# Reading a Binder Interface on an NTF2 Family Protein

The target is a nuclear transport factor 2 family protein from Phenylobacterium.

Target sequence: MRRFILGAALALGCAMPAVAADAEDAAIVAQIERFFGAMRAQDTATLKAILVDDAALTAQRVRPEGVQLRRYVGREWADSVGGQPGLDERVWDPLVMRRGPMAVVWAPYEFRLNGKTTHCGIDVFDMVKIEGAWRIAHLMWTQEPDGCAELKAPPKKR

Starting binder sequence: MTLSEQRFVRELLAEMGVSEEVANAVTAYVSEPDLGTGVEEEDLTDEAKAVSAAVLAELERYRRR

Backbone model:
Amino acid sequence: MRRFILGAALALGCAMPAVAADAEDAAIVAQIERFFGAMRAQDTATLKAILVDDAALTAQRVRPEGVQLRRYVGREWADSVGGQPGLDERVWDPLVMRRGPMAVVWAPYEFRLNGKTTHCGIDVFDMVKIEGAWRIAHLMWTQEPDGCAELKAPPKKR
Amino acid sequence: MTLSEQRFVRELLAEMGVSEEVANAVTAYVSEPDLGTGVEEEDLTDEAKAVSAAVLAELERYRRR
Repeated sequence: MRRFILGAALALGCAMPAVAADAEDAAIVAQIERFFGAMRAQDTATLKAILVDDAALTAQRVRPEGVQLRRYVGREWADSVGGQPGLDERVWDPLVMRRGPMAVVWAPYEFRLNGKTTHCGIDVFDMVKIEGAWRIAHLMWTQEPDGCAELKAPPKKR
Repeated sequence: MTLSEQRFVRELLAEMGVSEEVANAVTAYVSEPDLGTGVEEEDLTDEAKAVSAAVLAELERYRRR
């Protein structure tokens, strides 16, 4: 029995689409959007489901005297969100870098308290795929009260 | 803040009779060490600053009991 079709199938395999890569990037961005939606809704269960159990959060606070780092235990941070209405964070133009079960997402963000912008900055998400779901292992961000105009401007070409 | 501390702050703000906007701003500022929201003293109105100072003093007393 001749299998000439196997050769044609291999040629089709050589033209494999990048659809899987696009789907994974979309899934990563969707998890980040779910995280911000849960933050707005004070949904601590969803926040904890997206954060890994021992996730940490790190803020870079930029002050005239220098940069301060503050660290938060992700689960305790999620509980604090549960007590605070009016938190609204959104990102734009996320850049996803992915390899296997690891991804890093770089995204400018704007933070609003009760509808009023307090600052912008950069979010950096360290993502891991566990049991078919992308989860946040670490989130680091800058807090830049004067950075919103520059961050919202179109990126410069290099 | 723990859940009991959050309740204590909410009840204290209600007793002080501040507006919902002031109460939310004060709560976000007091919670900043736990939330990382970037809400700093300079983001607050003069009323919210005064209320925050009182709330922080009472919260510290509450934590020591």

The structures, contacts and binding effects described here all come from computer models; none is a laboratory result.

## Helix 2 against the target's helix and loops

The first variant combines N24T and L35W in helix 2 of the binder. Asn24 packs against the target's Asn114. Leu35, near the end of the helix, makes a backbone hydrogen bond to the target's Trp77 and rests on Ser80, Val81 and Gln84. What happens when the first side chain loses its amide and the second becomes a large aromatic?

Prediction: binding is unchanged, and the starting design remains the best design so far. Thr24 now sits against the target's Pro85. Trp35 keeps the backbone bond to Trp77, covers Glu76, Trp77 and Ser80, and adds a hydrogen bond to Ser80, but it gives up Val81 and Gln84. Elsewhere, the binder's Thr37 loses its packing on Phe111 and its backbone bond to His119. The likely reading is that the bulkier ring gains some contacts at the expense of others.

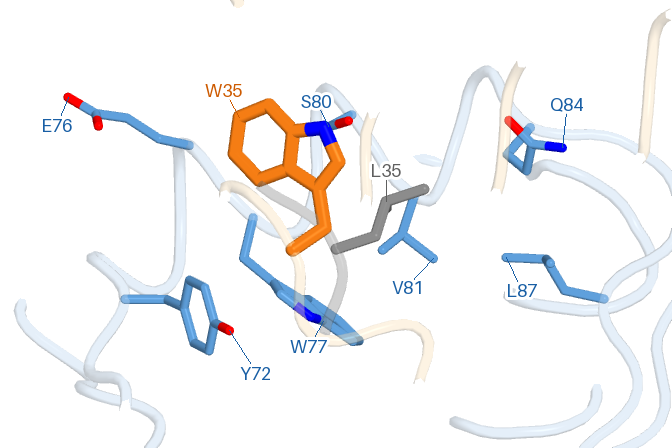
Close-up of L35W, with the old side chain in gray, the new one in orange and the target's residues, including Trp77, Ser80, Val81 and Gln84, in blue. In every panel, a dashed line is a polar contact in that particular model; only those that persist from model to model count as bonds in the text.

The next variant pairs N24T with V39L. Asn24 again starts against the target's Asn114, while Val39, in the loop after helix 2, only grazes Leu113 and Thr118. Does a longer aliphatic side chain at position 39 help?

Prediction: no change in rank, so the best design so far stays as it is. Thr24 holds on to Asn114 this time, and Leu39 packs properly against Leu113 and Thr118. The added apolar contact is real in the model, yet it brings no predicted gain, and the contacts do not show why.

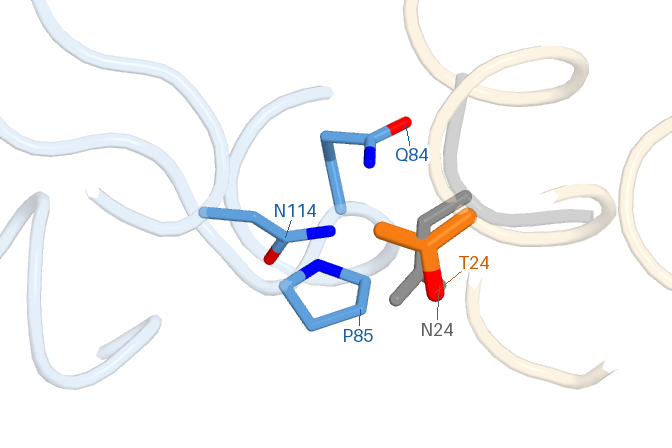
Close-up of N24T, with the target's Gln84, Pro85 and Asn114.

Now take A28Y with D34N. Ala28 lies in the middle of helix 2, where its backbone hydrogen-bonds to the target's Gln84 and its small side chain touches Leu113. Asp34, near the helix end, makes only marginal contact with Tyr72, Trp77 and Ser80. Can a tyrosine find a place where an alanine sits?

Prediction: binding is again unchanged, and neither mutation is carried forward. Tyr28 reaches Phe111, Leu113 and Thr118 and hydrogen-bonds to Thr118, but the backbone bond to Gln84 disappears. Asn34 stays marginal. The binder's Leu3 and Gln6 pick up contacts around Gly82 and Ser80, while Thr37 loses Phe111 and its bond to His119. Gains and losses plausibly offset each other here.

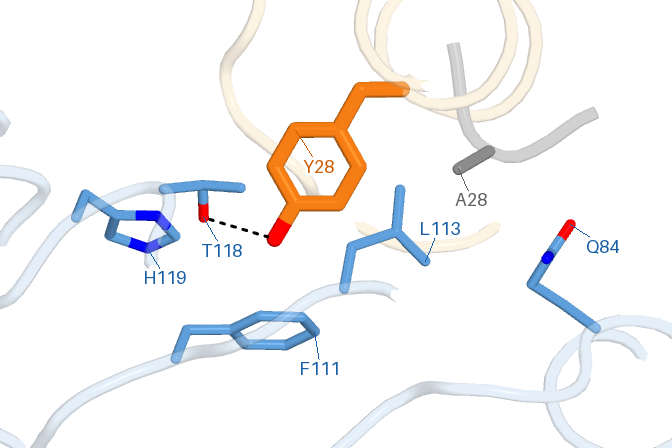
Close-up of A28Y, with the target's Gln84, Phe111, Leu113, Thr118 and His119.

The fourth variant carries N24S and L35P. The old residues are familiar: Asn24 against the target's Asn114, and Leu35 bonded through its backbone to Trp77 while packing on Ser80, Val81 and Gln84. What does a proline do at position 35?

Prediction: a large loss, and the best design so far is kept. The model no longer places the binder with any confidence, so there are no new contacts to interpret. Proline tends to disturb helices, which makes L35P the likelier cause, but the variant does not separate it from N24S.

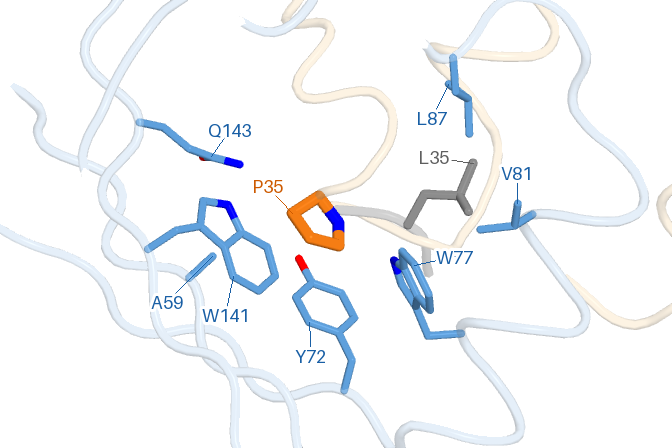
Close-up of L35P, laid onto the earlier design's pose, with target residues including Tyr72, Trp77, Val81 and Leu87.

## Helix 1 and the loop after helix 2

L3A is tested alone. Leu3 is near the start of helix 1 and has no steady contact with the target. Can trimming a side chain that touches nothing matter?

Prediction: binding is improved, and L3A becomes part of the best design so far. Ala3 makes no steady contact either. The one recorded difference is nearby, where the binder's Gln6 now uses its side chain to hydrogen-bond to the backbone of the target's Ser80. That may contribute, but the contacts at position 3 itself explain nothing.

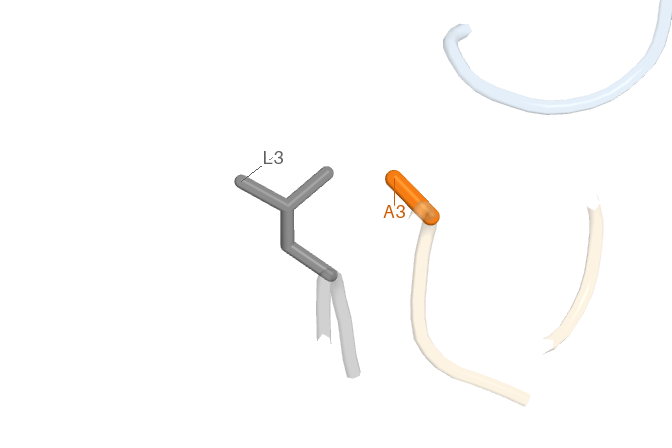
Close-up of L3A, with no target residue close enough to be drawn.

The next variant joins R10W and T37L. Arg10, on helix 1, hydrogen-bonds to the backbone of the target's Gly83 and packs against Pro85. Thr37, in the loop, touches Phe111 and makes backbone bonds to Thr118 and His119. Do two more apolar side chains suit these places?

Prediction: this variant ranks higher, and both mutations are carried forward. Trp10 stays on Pro85 without the bond to Gly83. Leu37 keeps both backbone bonds and covers Leu87 as well as Phe111. The binder's Glu40 now forms a salt bridge with Arg70, and Glu42 forms one with Arg61; Glu32 trades its own salt bridge with Arg70 for packing, and Asn24 leaves Asn114. Leucine is a natural match for the apolar Leu87 and Phe111, though the gain cannot be assigned to either mutation.

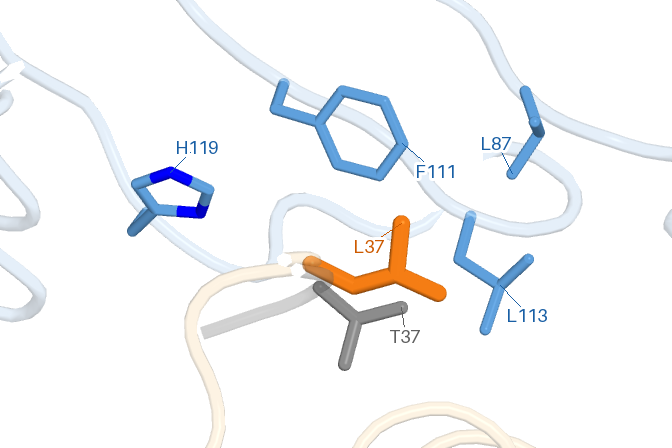
Close-up of T37L, with the target's Leu87, Phe111, Leu113 and His119.

## The end of helix 2 and its turn

Consider D34L with E40F. Asp34 still only brushes the target's Tyr72, Trp77 and Ser80. Glu40, in the loop, packs on Arg61 and forms a salt bridge with Arg70. What follows when both acids become hydrophobic?

Prediction: a large loss, with the best design so far unaltered. Leu34 packs on Ser80 and Phe40 still lies on Arg61, but the salt bridge to Arg70 is gone. Further away, Thr27 loses Leu113, Glu32 loses its bond to Gln143, and Gly36 loses its backbone bond to Tyr72. Removing negative charge beside arginines is a probable part of the cost, although D34L may share the blame.

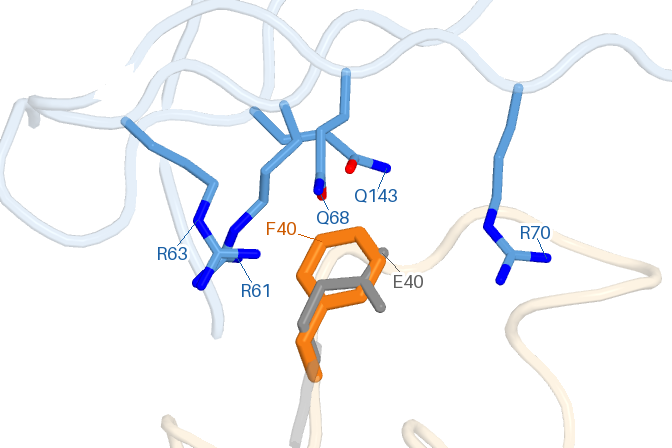
Close-up of E40F, with the target's Arg61, Arg63, Gln68, Arg70 and Gln143.

P33E comes next, alone. Pro33 lies in the last stretch of helix 2 and has slight contact with the target's Arg70 and Tyr72. Might an acid do more beside that arginine?

Prediction: binding is reduced, and Pro33 stays. Glu33 gains a backbone hydrogen bond to Tyr72 but no salt bridge with Arg70. The whole pose shifts: Glu21 and Asn24 form backbone bonds to Asn114 and Gln84, while Gln6 loses Gly83 and Asn24 loses its contacts with Leu113. The shift probably costs more than the new bonds return.

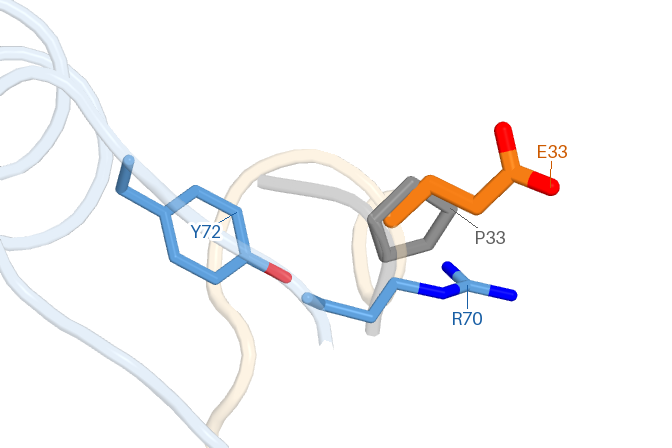
Close-up of P33E, with the target's Arg70 and Tyr72.

Another variant makes two conservative changes, E20Q and D34E. Glu20, on helix 2, has no steady target contact, and Asp34 has its usual faint touch on Tyr72, Trp77 and Ser80. Is either position sensitive to such small changes?

Prediction: the pair ranks lower and is not kept. Both new side chains behave much like the old ones. The differences lie elsewhere: Glu21 gains a backbone bond to Asn114, Asn24 gains one to Gln84 and packs on Pro85, Gln6 loses Gly83, and Asn24 loses Leu113. The contacts at the mutated sites do not account for the result.

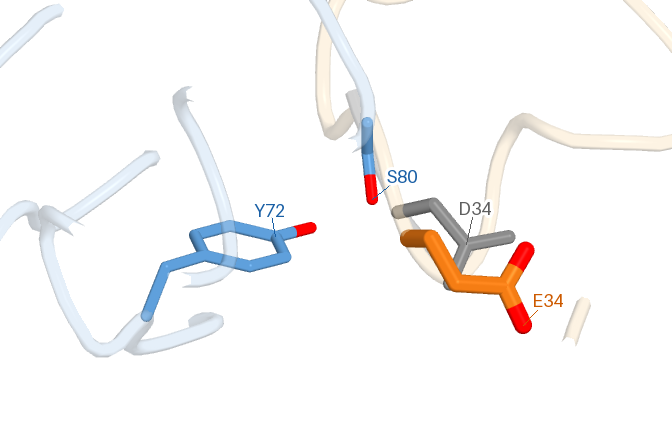
Close-up of D34E, with the target's Tyr72 and Ser80.

G36A adds a single methyl group. Gly36 forms the turn just after helix 2, and its backbone hydrogen-bonds to the target's Tyr72 and Gln143. Is there room for a side chain?

Prediction: a large loss, so glycine remains. Ala36 packs on Tyr72 and Trp141 and keeps the bond to Gln143, but the one to Tyr72 is lost. The neighboring Leu35 also loses its backbone bond to Trp77, and Glu42 loses its salt bridge with Arg61. Because this mutation stands alone, the loss belongs to it; the likely reason is that even a methyl group is too large for this close approach.

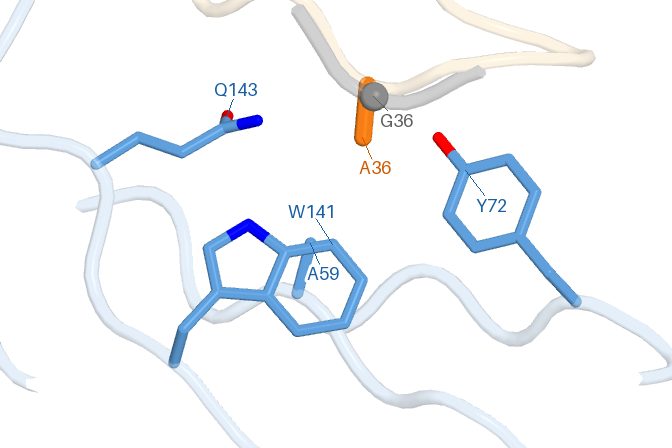
Close-up of G36A, with the target's Ala59, Tyr72, Trp141 and Gln143.

L35I returns to the end of the helix. Leu35 holds Trp77 through its backbone and packs on the target's Ser80, Val81 and Gln84. Does the shape of the aliphatic side chain matter?

Prediction: binding is unchanged, and leucine is retained. Ile35 keeps every one of those contacts and adds Leu87, while Asn24 loses its side-chain bond to the backbone of Leu113. Similar size and equal lack of polarity plausibly make the two residues interchangeable.

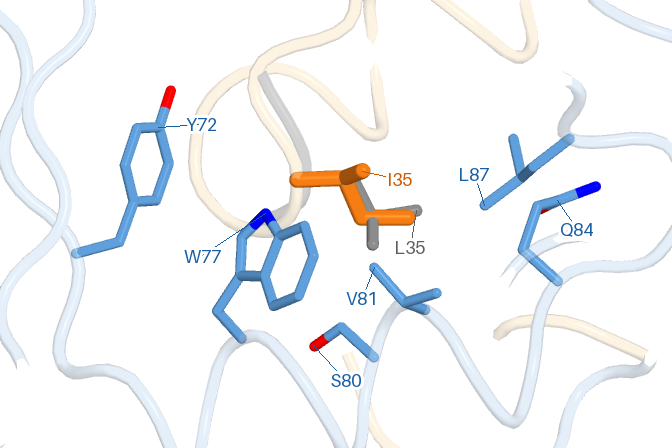
Close-up of L35I, with the target's Tyr72, Trp77, Ser80, Val81, Gln84 and Leu87.

## Helix 1 and the polar contacts of helix 2

Here Q6K and W10A change two residues on helix 1. Gln6 hydrogen-bonds through its side chain to the backbone of the target's Ser80 and packs on Gly83. Trp10 covers Pro85. What do a positive charge and a much smaller side chain do here?

Prediction: a large loss, and both old residues stay. Lys6 actually bonds to the backbones of Ser80 and Gly82, but Ala10 touches nothing steadily. Glu40 gains a salt bridge with Arg61, whereas Glu32 loses its contacts with Arg70 and Gln143, and Leu37 loses its backbone bond to Thr118. Losing the broad tryptophan surface is a reasonable suspect, not an isolated cause.

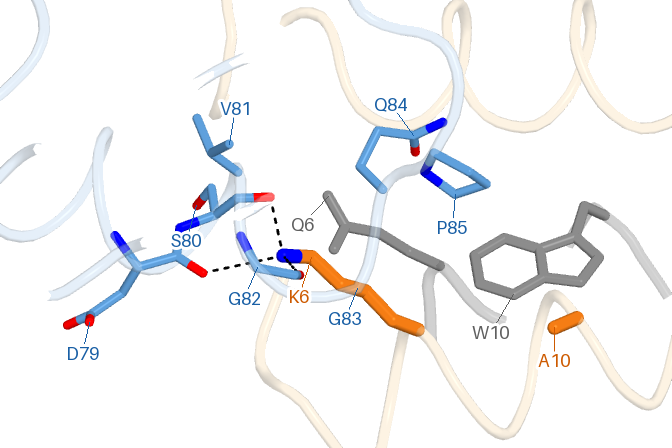
Close-up of Q6K and W10A, with target residues including Ser80, Gly82, Gly83 and Pro85.

E32N and L37T are tried together. Glu32 packs on the target's Arg70, bonds through its backbone to Tyr72 and through its side chain to Gln143. Leu37 covers Leu87 and Phe111 and makes backbone bonds to Thr118 and His119. How much depends on these side chains?

Prediction: the rank is level, and the best design so far is left alone. Asn32 keeps only the backbone bond to Tyr72. Thr37 keeps Phe111 and both backbone bonds but drops Leu87, and Gly36 loses its bond to Gln143. Fewer contacts without a predicted loss is a puzzle the contacts do not resolve.

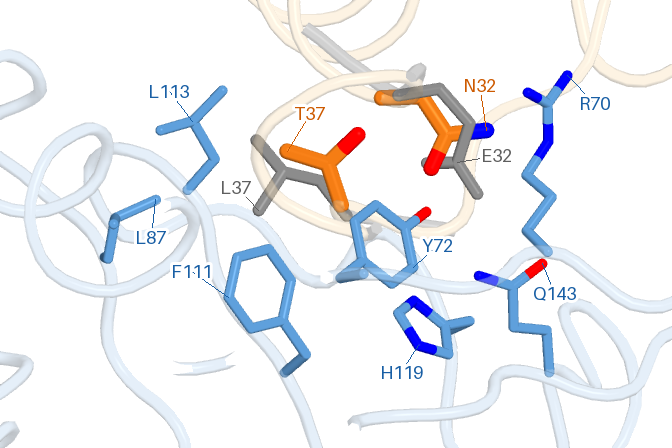
Close-up of L37T and E32N, with target residues including Arg70, Leu87, Phe111 and Gln143.

The next variant contains Q6F and E21D. Gln6 has the same bond to the Ser80 backbone and the same contact with the target's Gly83. Glu21, early in helix 2, has no steady contact. Can an aromatic ring replace the amide, and does a shorter acid change anything?

Prediction: binding is improved, and both mutations enter the best design so far. Phe6 gives up the hydrogen bond but packs on Ser80, Gly83 and Gln84. Asp21 forms a salt bridge with the target's Lys116. Asn24 loses its contacts with Leu113. Broader packing and a new pairing of opposite charges both fit the gain, and their shares are unknown.

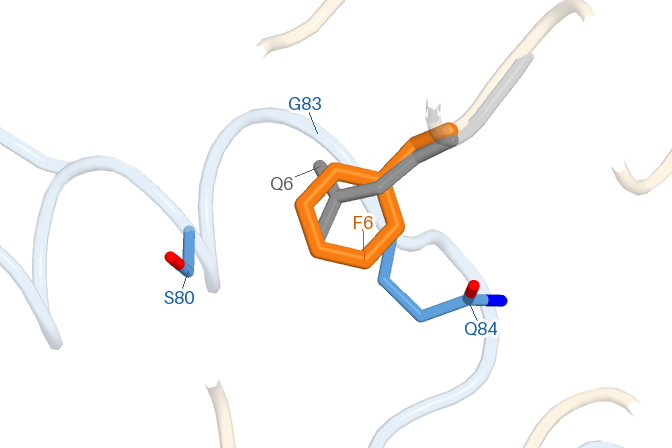
Close-up of Q6F, with the target's Ser80, Gly83 and Gln84.

## The acidic loop and the middle of helix 2

E40F and E42M together strip two acids from the loop. Glu40 packs on the target's Arg61 and Arg63 and forms salt bridges with Arg63 and Arg70; Glu42 forms salt bridges with Arg61 and Arg63. Can hydrophobic contact stand in for charge?

Prediction: a large loss, and both glutamates remain. Phe40 packs on Arg61 and Gln143, Met42 merely grazes Arg63, and Glu32 no longer packs on Arg70. All the salt bridges from these two positions vanish, which is the probable reason.

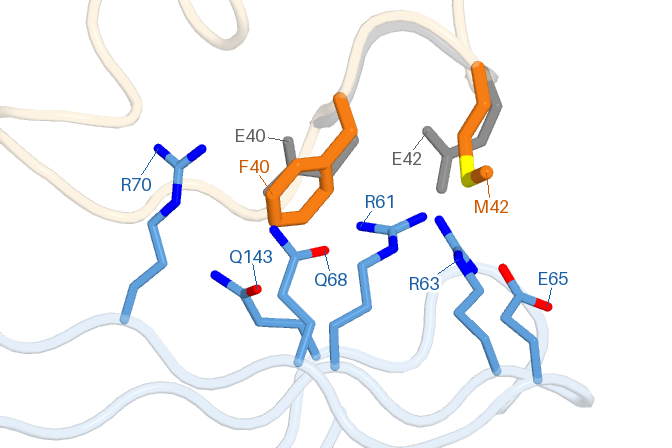
Close-up of E40F and E42M, with target residues including Arg61, Arg63, Arg70 and Gln143.

T27V is a single, nearly size-neutral mutation. Thr27, in helix 2, packs on the target's Leu113. What does exchanging its hydroxyl for a methyl do?

Prediction: this variant ranks higher, and T27V is carried forward. Val27 itself has only faint contact with Gln84. Meanwhile Met1 gains a backbone bond to Ser80, and Trp10 moves from Pro85 to Gln84, where it packs and hydrogen-bonds; Glu40 loses its salt bridge with Arg63. The gain belongs to this mutation, but its direct contacts do not explain it.

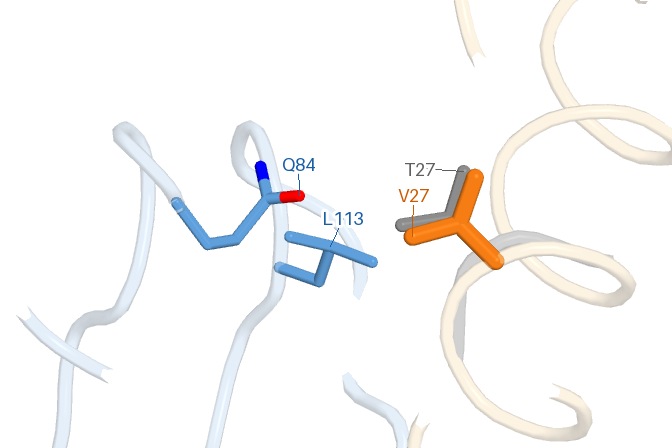
Close-up of T27V, with the target's Gln84 and Leu113.

## The complete interface

The last variant is the overall best, with a large predicted gain over the starting design. It carries L3A, Q6F, R10W, E21D, T27V and T37L.

Final binder sequence: MTASEFRFVWELLAEMGVSEDVANAVVAYVSEPDLGLGVEEEDLTDEAKAVSAAVLAELERYRRR

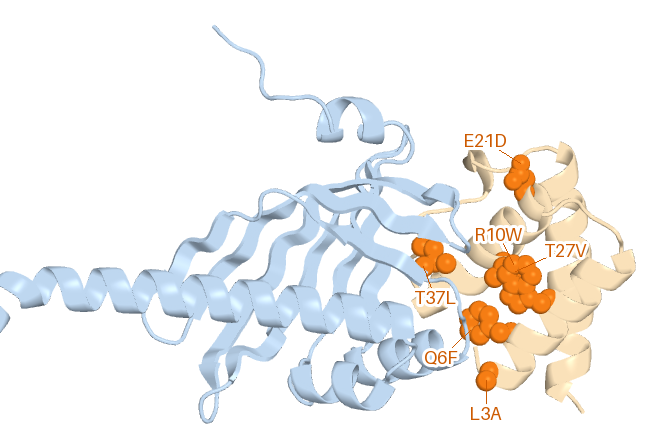
The whole final complex, with the target in pale blue, the binder in pale orange and the side chains that differ from the start as orange spheres.

## What this target wants from a binder

The predictions favor an acidic loop facing the target's Arg61, Arg63 and Arg70. Glu40 and Glu42 supply that charge, and both variants that replace Glu40 with phenylalanine fall far, though each also changes another residue.

They favor glycine at position 36, where alanine alone is costly. At position 35 an aliphatic residue fits: leucine and isoleucine rank level, tryptophan is tolerated alongside N24T, and proline is best avoided, with the caveat that it was tested with N24S.

On helix 1, aromatic residues at positions 6 and 10 suit the surface around Ser80, Gly83, Gln84 and Pro85, although each arrived with a partner mutation. Aspartate at position 21 can pair with Lys116, with the same caveat. Position 37 accepts leucine against Leu87 and Phe111, but threonine ranks level when combined with E32N, so that preference is unsettled.

Alanine at position 3 and valine at position 27 are favored on their own evidence, without a clear contact-based reason. Proline at position 33 is worth keeping. More contacts alone are a poor guide: larger side chains at positions 28 and 39 gain contacts, yet their variants do not rise in rank.